Q: The target is a helix-turn-helix transcriptional regulator from the Terrabacteria group.

Target sequence: MHYGQVIKAKRQAQSLSSQKLADILGINRSALCLYETGKRNVSKNHAKIMENYINGRYDIAIRDMLLSNLRKKYEHLTGRKGLEFWE

Starting minibinder: DKMRKLVEELIDIIKEKLNIMGLKYILDYEFEDLGDEYVFELYIVIYNRFEKAEEVRKIVEEEKEKLLKKYKISEEDIDNFTFTLNILLRKVAQ

This is the structural model for those sequences.
Amino acid sequence: MHYGQVIKAKRQAQSLSSQKLADILGINRSALCLYETGKRNVSKNHAKIMENYINGRYDIAIRDMLLSNLRKKYEHLTGRKGLEFWE
Amino acid sequence: DKMRKLVEELIDIIKEKLNIMGLKYILDYEFEDLGDEYVFELYIVIYNRFEKAEEVRKIVEEEKEKLLKKYKISEEDIDNFTFTLNILLRKVAQ
């Protein structure tokens, strides 16, 4: 499997859009997409970030962000504020 | 435009099926066409009937697959379609 294909497969398995992952990793979405398709070689600086992502170093931060976003959405939809309840 | 129509039809079908199931729910969604990627986020809050969450997830997945075939969505567009289903559970006094 091509290196960019590994990144995309993990991102999709985590249900992340390219924009959400790019935001988490602190890189431009366009660069991420070009890396995923293999149209651009991953720069030296971004290679470490991609290695960390593949190795799971961001997984806790990703989970925390996704849960935070869901909590905000739940509060918006239901009108409940403050200390949440949800699982 | 094919993908937007697909999403809108999917939402209508899901609402119809949830209503037939007798569920109390809130449904919201977000859809973006980014040119090279489609992002669809679907939120369903289910009140009380938590045991139905898995059935709802199965319905959403099955109907999504049917519509992808109906609209003849290309393999490239399928590969660039990010679909996130969020089922949220809330208990309220009945």

All structures and binding outcomes here are computed predictions, not measurements.

Is binding impaired by the binder edit L89I?

A: No, it's predicted to be preserved. On the binder's third strand, leucine and isoleucine both rest against target W86, so the different branching seems to matter little. The starting design remains the parent sequence, the best so far and the basis for each mutant.

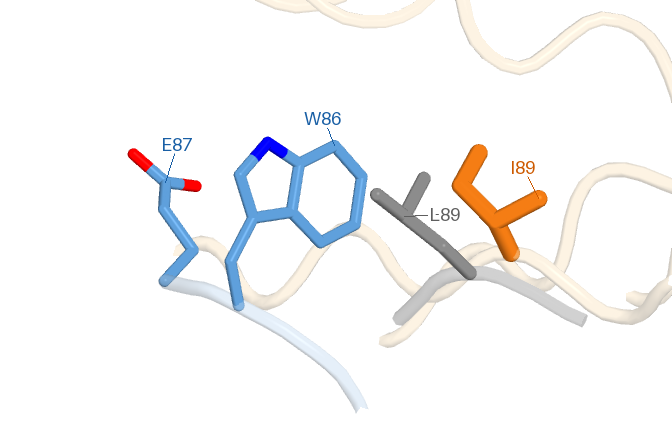
L89I is shown beside target W86 and E87, with the old side chain gray, the new one orange and target residues blue. Only one of the repeated predictions is pictured each time, with dashes for its possible hydrogen bonds; the text follows the consensus of the predictions, so the two can differ.

Q: What's the verdict on Y43F/T84Q?

A: Neutral: predicted binding is about the same, and neither edit is kept. On the binder's second strand, F43 meets target L70 and K73 just as tyrosine does, suggesting the hydroxyl is dispensable. On the third, the longer Q84 makes fuller contact with target S15, without evident benefit.

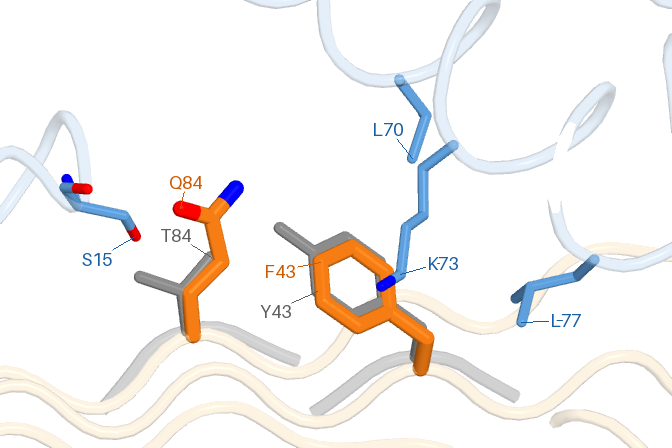
Y43F/T84Q is shown with target S15, L70, K73 and L77.

Q: Does L34E sacrifice binding strength?

A: No, modelled strength is preserved. Binder loop residue L34 lies against target R29, whereas glutamate only grazes it despite the complementary charge. A new salt bridge from binder R57 to target E87 may compensate. The parent sequence stands.

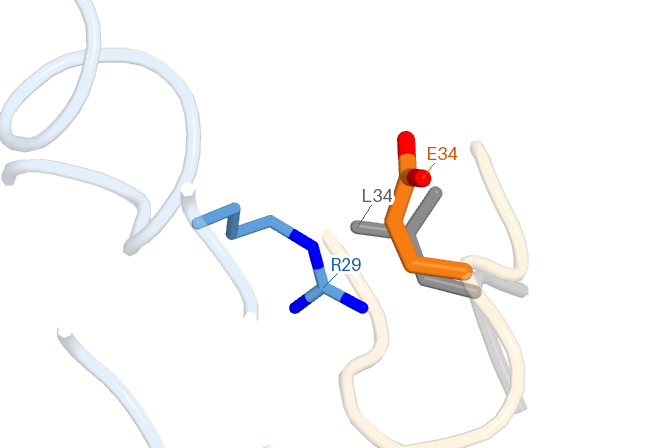
L34E appears beside target R29.

Q: How does Y43M/F50Y alter the interaction between binder and target?

A: The predicted interaction is diminished, so both edits are dropped. In the parent sequence, Y43 sits against target L70 and K73, while F50, on the second helix, brushes target W86. The mutant cannot be placed reliably. Losing the flat ring at 43 may be the cost, but neither edit is isolated.

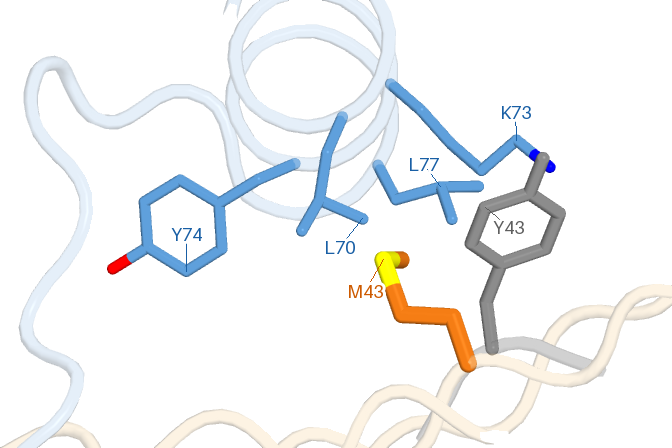
Y43M is shown with target L70, K73, Y74 and L77.

Q: In which direction does I26L/E37K push binding?

A: Sharply downward in the prediction, and the mutant is discarded. Binder I26, on the first strand, contacts target L77. Binder loop residue E37 forms salt bridges with target R11 and R29 and hydrogen bonds with target S18, including its backbone. The mutant has no dependable binding geometry, but lysine would plausibly be repelled by those arginines.

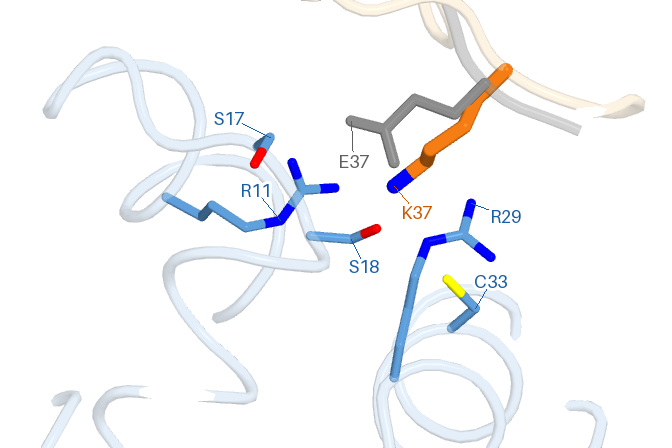
E37K is laid onto the parent sequence's pose near target R11, S17, S18 and R29.

Q: Any binding penalty from E37A/R90Y?

A: Yes, a large predicted penalty, so the parent sequence stays. Alanine cannot supply binder E37's salt bridges or side-chain hydrogen bonds. Binder R90, on the third strand, lies against target Y74, T78 and R80. The mutant's placement is uncertain, and this pair alone cannot tell us what the tyrosine contributes.

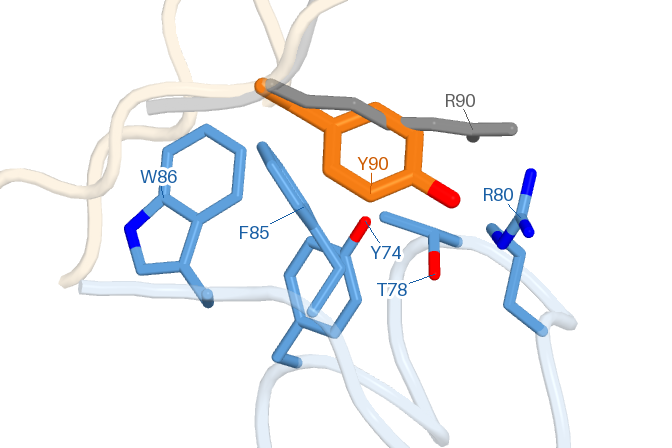
R90Y is overlaid on the parent sequence's pose near target Y74, T78 and R80.

Q: Is binding impaired by E30F/E37M?

A: Yes, severely, according to the prediction, and neither edit survives. Binder E30, on the first strand, pairs with target K73, as binder E37 does with target R11 and R29. No trustworthy complex emerges, probably because hydrophobic side chains leave those positive charges without their partners.

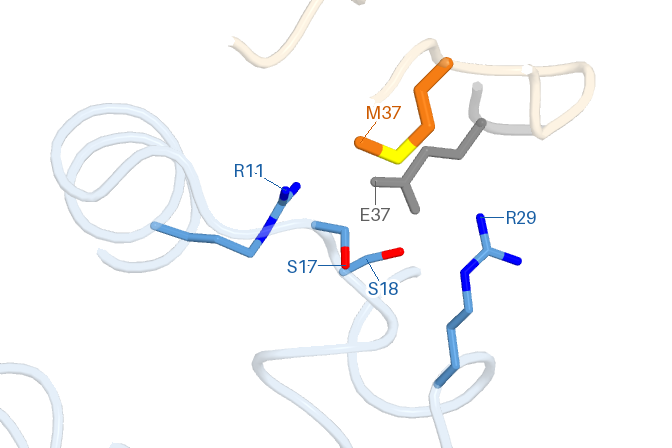
E37M is shown with target R11, S17, S18 and R29.

Q: What's the verdict on E37N alone?

A: Unfavourable, with weaker predicted binding and no settled pose. Asparagine can form hydrogen bonds, but it is neutral and shorter than glutamate. This single edit suggests that polarity alone does not satisfy target R11, S18 and R29. The binder keeps E37.

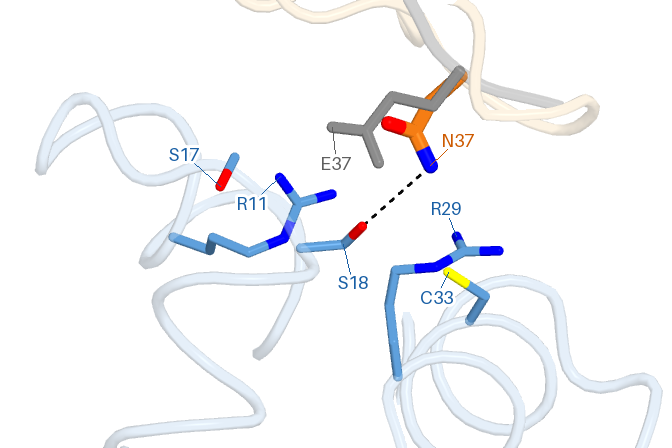
E37N appears with target R11, S17, S18, R29 and C33.

Q: Does E41L/L89M sacrifice binding strength?

A: No, predicted strength holds. Binder position 41, on the second strand, gives up its salt bridge with target K20, while M89 contacts target F85 instead of W86. Binder T84 also gains a hydrogen bond to target S15. Either the bridge matters little or the changes cancel; the edits are not carried forward.

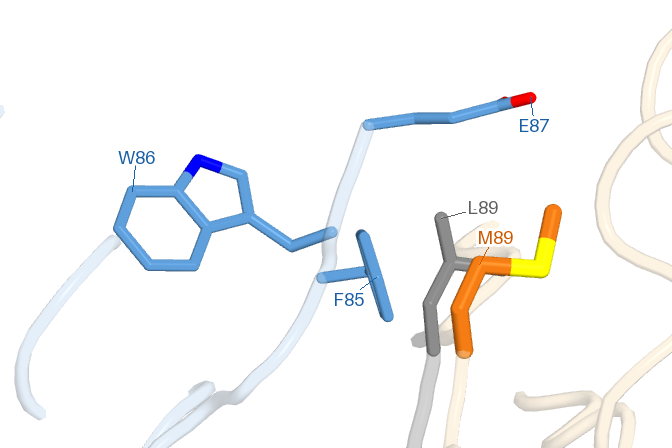
L89M is shown beside target F85, W86 and E87.

Q: How does L34M/R90Y alter the interaction?

A: The modelled interaction is enhanced, and this mutant becomes the parent sequence. Binder M34 lies against target R29, as leucine does. Binder Y90 retains the contacts with target Y74, T78 and R80, but replaces a close approach of positive charges with a hydrogen bond to R80. That relief is a plausible cause, although M34 may contribute. It also suggests that E37A drives the earlier loss with E37A/R90Y.

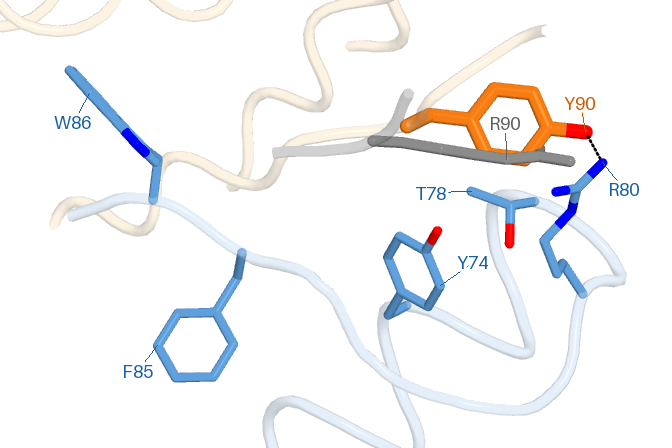
R90Y is shown among target Y74, T78, R80, F85 and W86.

Q: In which direction does E37Q/L88Q push binding?

A: Steeply downward in the model, with the binder in a different pose. Binder Q37 abandons target R11, S18 and R29 and only skims target T37 and K39. On the third strand, binder L88 nestles against target Y74 and F85, whereas Q88 hardly reaches target S15 and L70. Removing both a charged anchor and a hydrophobic one probably unseats the binder. Neither edit is kept.

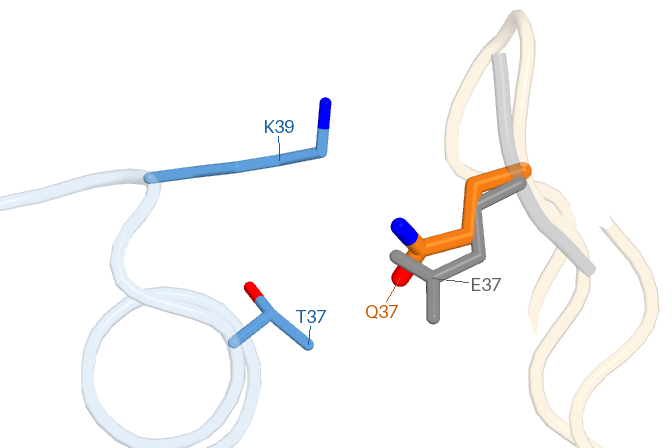
E37Q is shown near target T37 and K39, with the old binder laid onto the new pose.

Q: Any binding penalty from D28A/V39I?

A: Yes, a penalty is predicted, so the parent sequence stands. On the binder's first strand, A28 still touches target L77 but lacks aspartate's salt bridge to K73. On the second, I39 maintains valine's contact with target S17, while binder E37 loses its own. The missing bridge is a likely cause, though the bulkier isoleucine could share the blame.

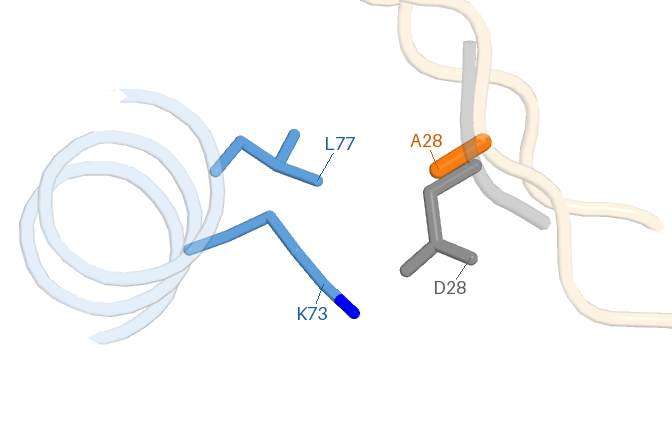
D28A appears beside target K73 and L77.

Q: Is binding impaired by L88E?

A: Yes, it's predicted to be impaired, and leucine stays. Glutamate still reaches target Y74 but no longer F85. Binder N86 gains a backbone hydrogen bond with target Y74, yet binder E37 and Y90 lose contact with target S17 and Y74, respectively. A carboxylate is costly to shield from water and probably suits this aromatic patch poorly.

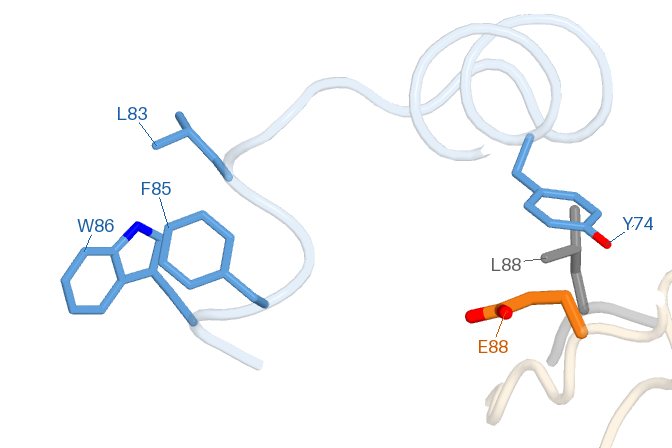
L88E is shown with target Y74, L83, F85 and W86.

Q: What's the verdict on T82L?

A: Very favourable: predicted binding improves greatly, making this the new parent sequence. On the binder's third strand, threonine contacts only target S17, whereas leucine spreads across Q12, S15, L16 and S17. The larger nonpolar side chain appears to cover surface that threonine leaves unused, outweighing a lost contact between binder Y90 and target Y74.

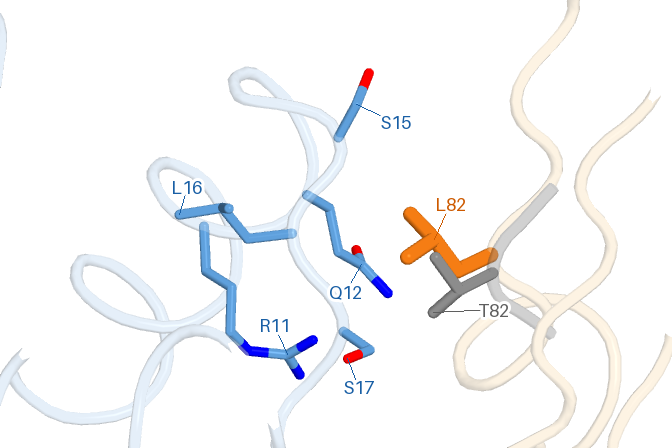
T82L is shown with target R11, Q12, S15, L16 and S17.

Q: Does L89F/V92L sacrifice binding strength?

A: No, computed strength is about the same. Binder L89 makes a backbone hydrogen bond with target Y74, which F89 merely grazes. At binder loop position 92, valine has no lasting target contact and leucine just brushes target R80. The added bulk seems to find little to grip, and neither edit is adopted.

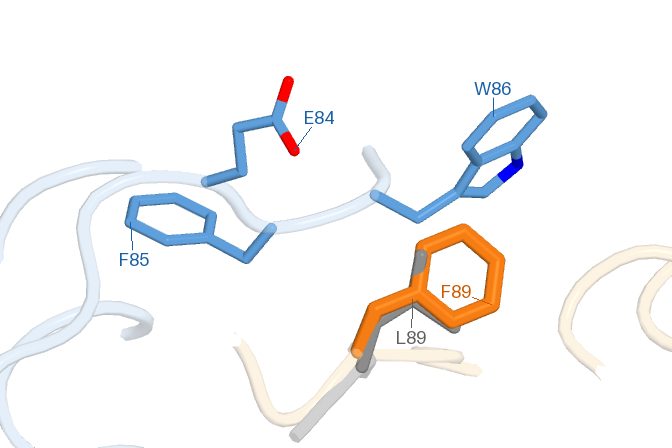
L89F appears with target E84, F85 and W86.

Q: How does F40L/N86H alter the interaction?

A: The predicted interaction is enhanced, and both edits join the parent sequence. Binder position 40, on the second strand, has no persistent target contact before or after. On the third, H86 rests on target L70, as asparagine does. Binder E37 gains packing against target S18, but the contacts don't clearly explain the improvement or single out either edit.

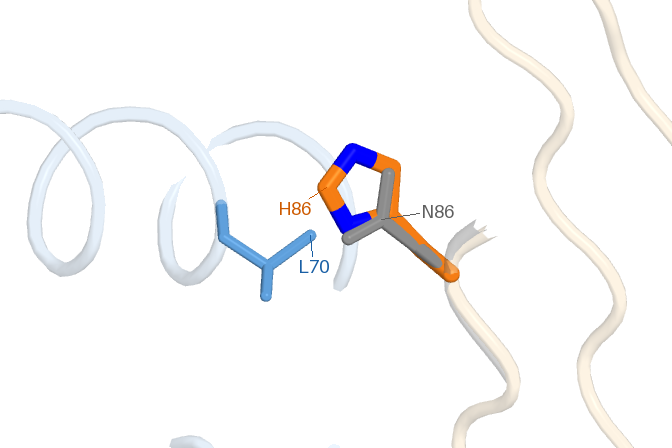
N86H is shown beside target L70.

Q: In which direction does D79M/I87A push binding?

A: Far downward, by prediction, so both are dropped. On the binder's third helix, M79 preserves the backbone hydrogen bond with target Q12. On the third strand, A87 loses isoleucine's backbone pairing with target E87 and only skims target W86. Binder V45 gains contact with target Y74, but binder E37 loses its bridge to target R29 and its packing against S17 and S18. Alanine favours strands less than isoleucine and may loosen this one, though D79M could also matter.

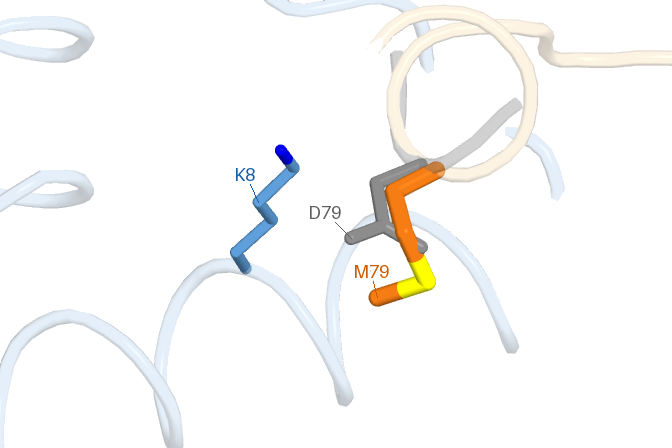
D79M appears near target K8.

Q: Any binding penalty from V39E/R57K?

A: Yes, a predicted penalty, and the parent sequence is unchanged. Binder E39 trades valine's packing against target S17 for a salt bridge with target K20. On the second helix, K57 loses arginine's faint contact with target E87. Binder E41 also bridges to K20 and binder E54 meets target W86, but binder M34, E37 and L89 lose interactions with target R29, S18 and Y74, respectively. The new charge pairs apparently fail to repay those losses.

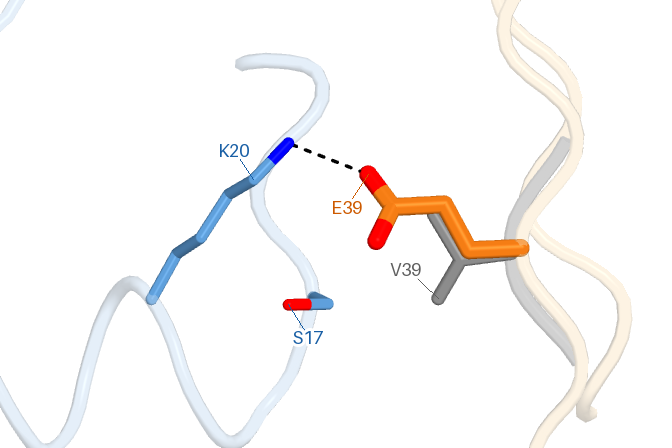
V39E is shown with target S17 and K20.

Q: Which design comes out best overall?

A: The one carrying L34M/F40L/T82L/N86H/R90Y, which is predicted to bind far better than the start.

Its sequence: DKMRKLVEELIDIIKEKLNIMGLKYILDYEFEDMGDEYVLELYIVIYNRFEKAEEVRKIVEEEKEKLLKKYKISEEDIDNFLFTLHILLYKVAQ

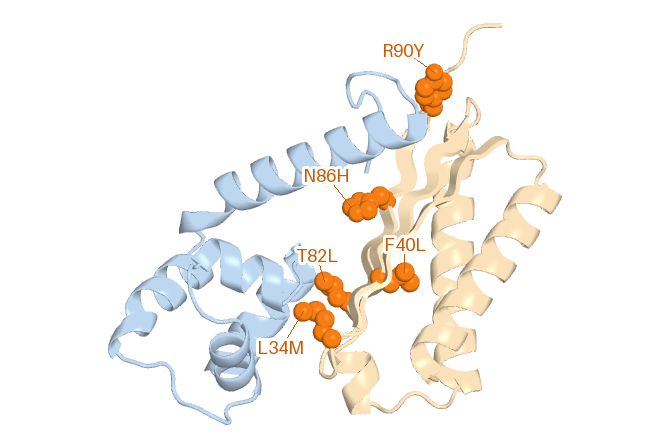
The whole final complex shows the target in pale blue and the binder in pale orange, with side chains that differ from the start as orange spheres.

Q: What does this target want from a binder?

A: The predictions favour acidic side chains facing its positive charges. Foremost is binder E37, which engages target R11, S18 and R29; every mutant replacing it fares worse. Binder D28 and E30, facing target K73, also look worth keeping, though that evidence comes from paired edits.

They also favour hydrophobic packing along the binder's strands: leucine at 82 across target Q12 to S17, leucine at 88 against target Y74, and probably an aromatic ring at 43 over target L70 and K73. Binder Y90 with M34, and H86 with L40, help as pairs. Position 89 tolerates several hydrophobic side chains, while I87 appears to support backbone pairing with the target.

The modelled results argue against removing or reversing the charge at binder 37, making 88 polar or charged, and probably placing a positive charge beside target R80. They also caution against giving up established packing for an extra salt bridge.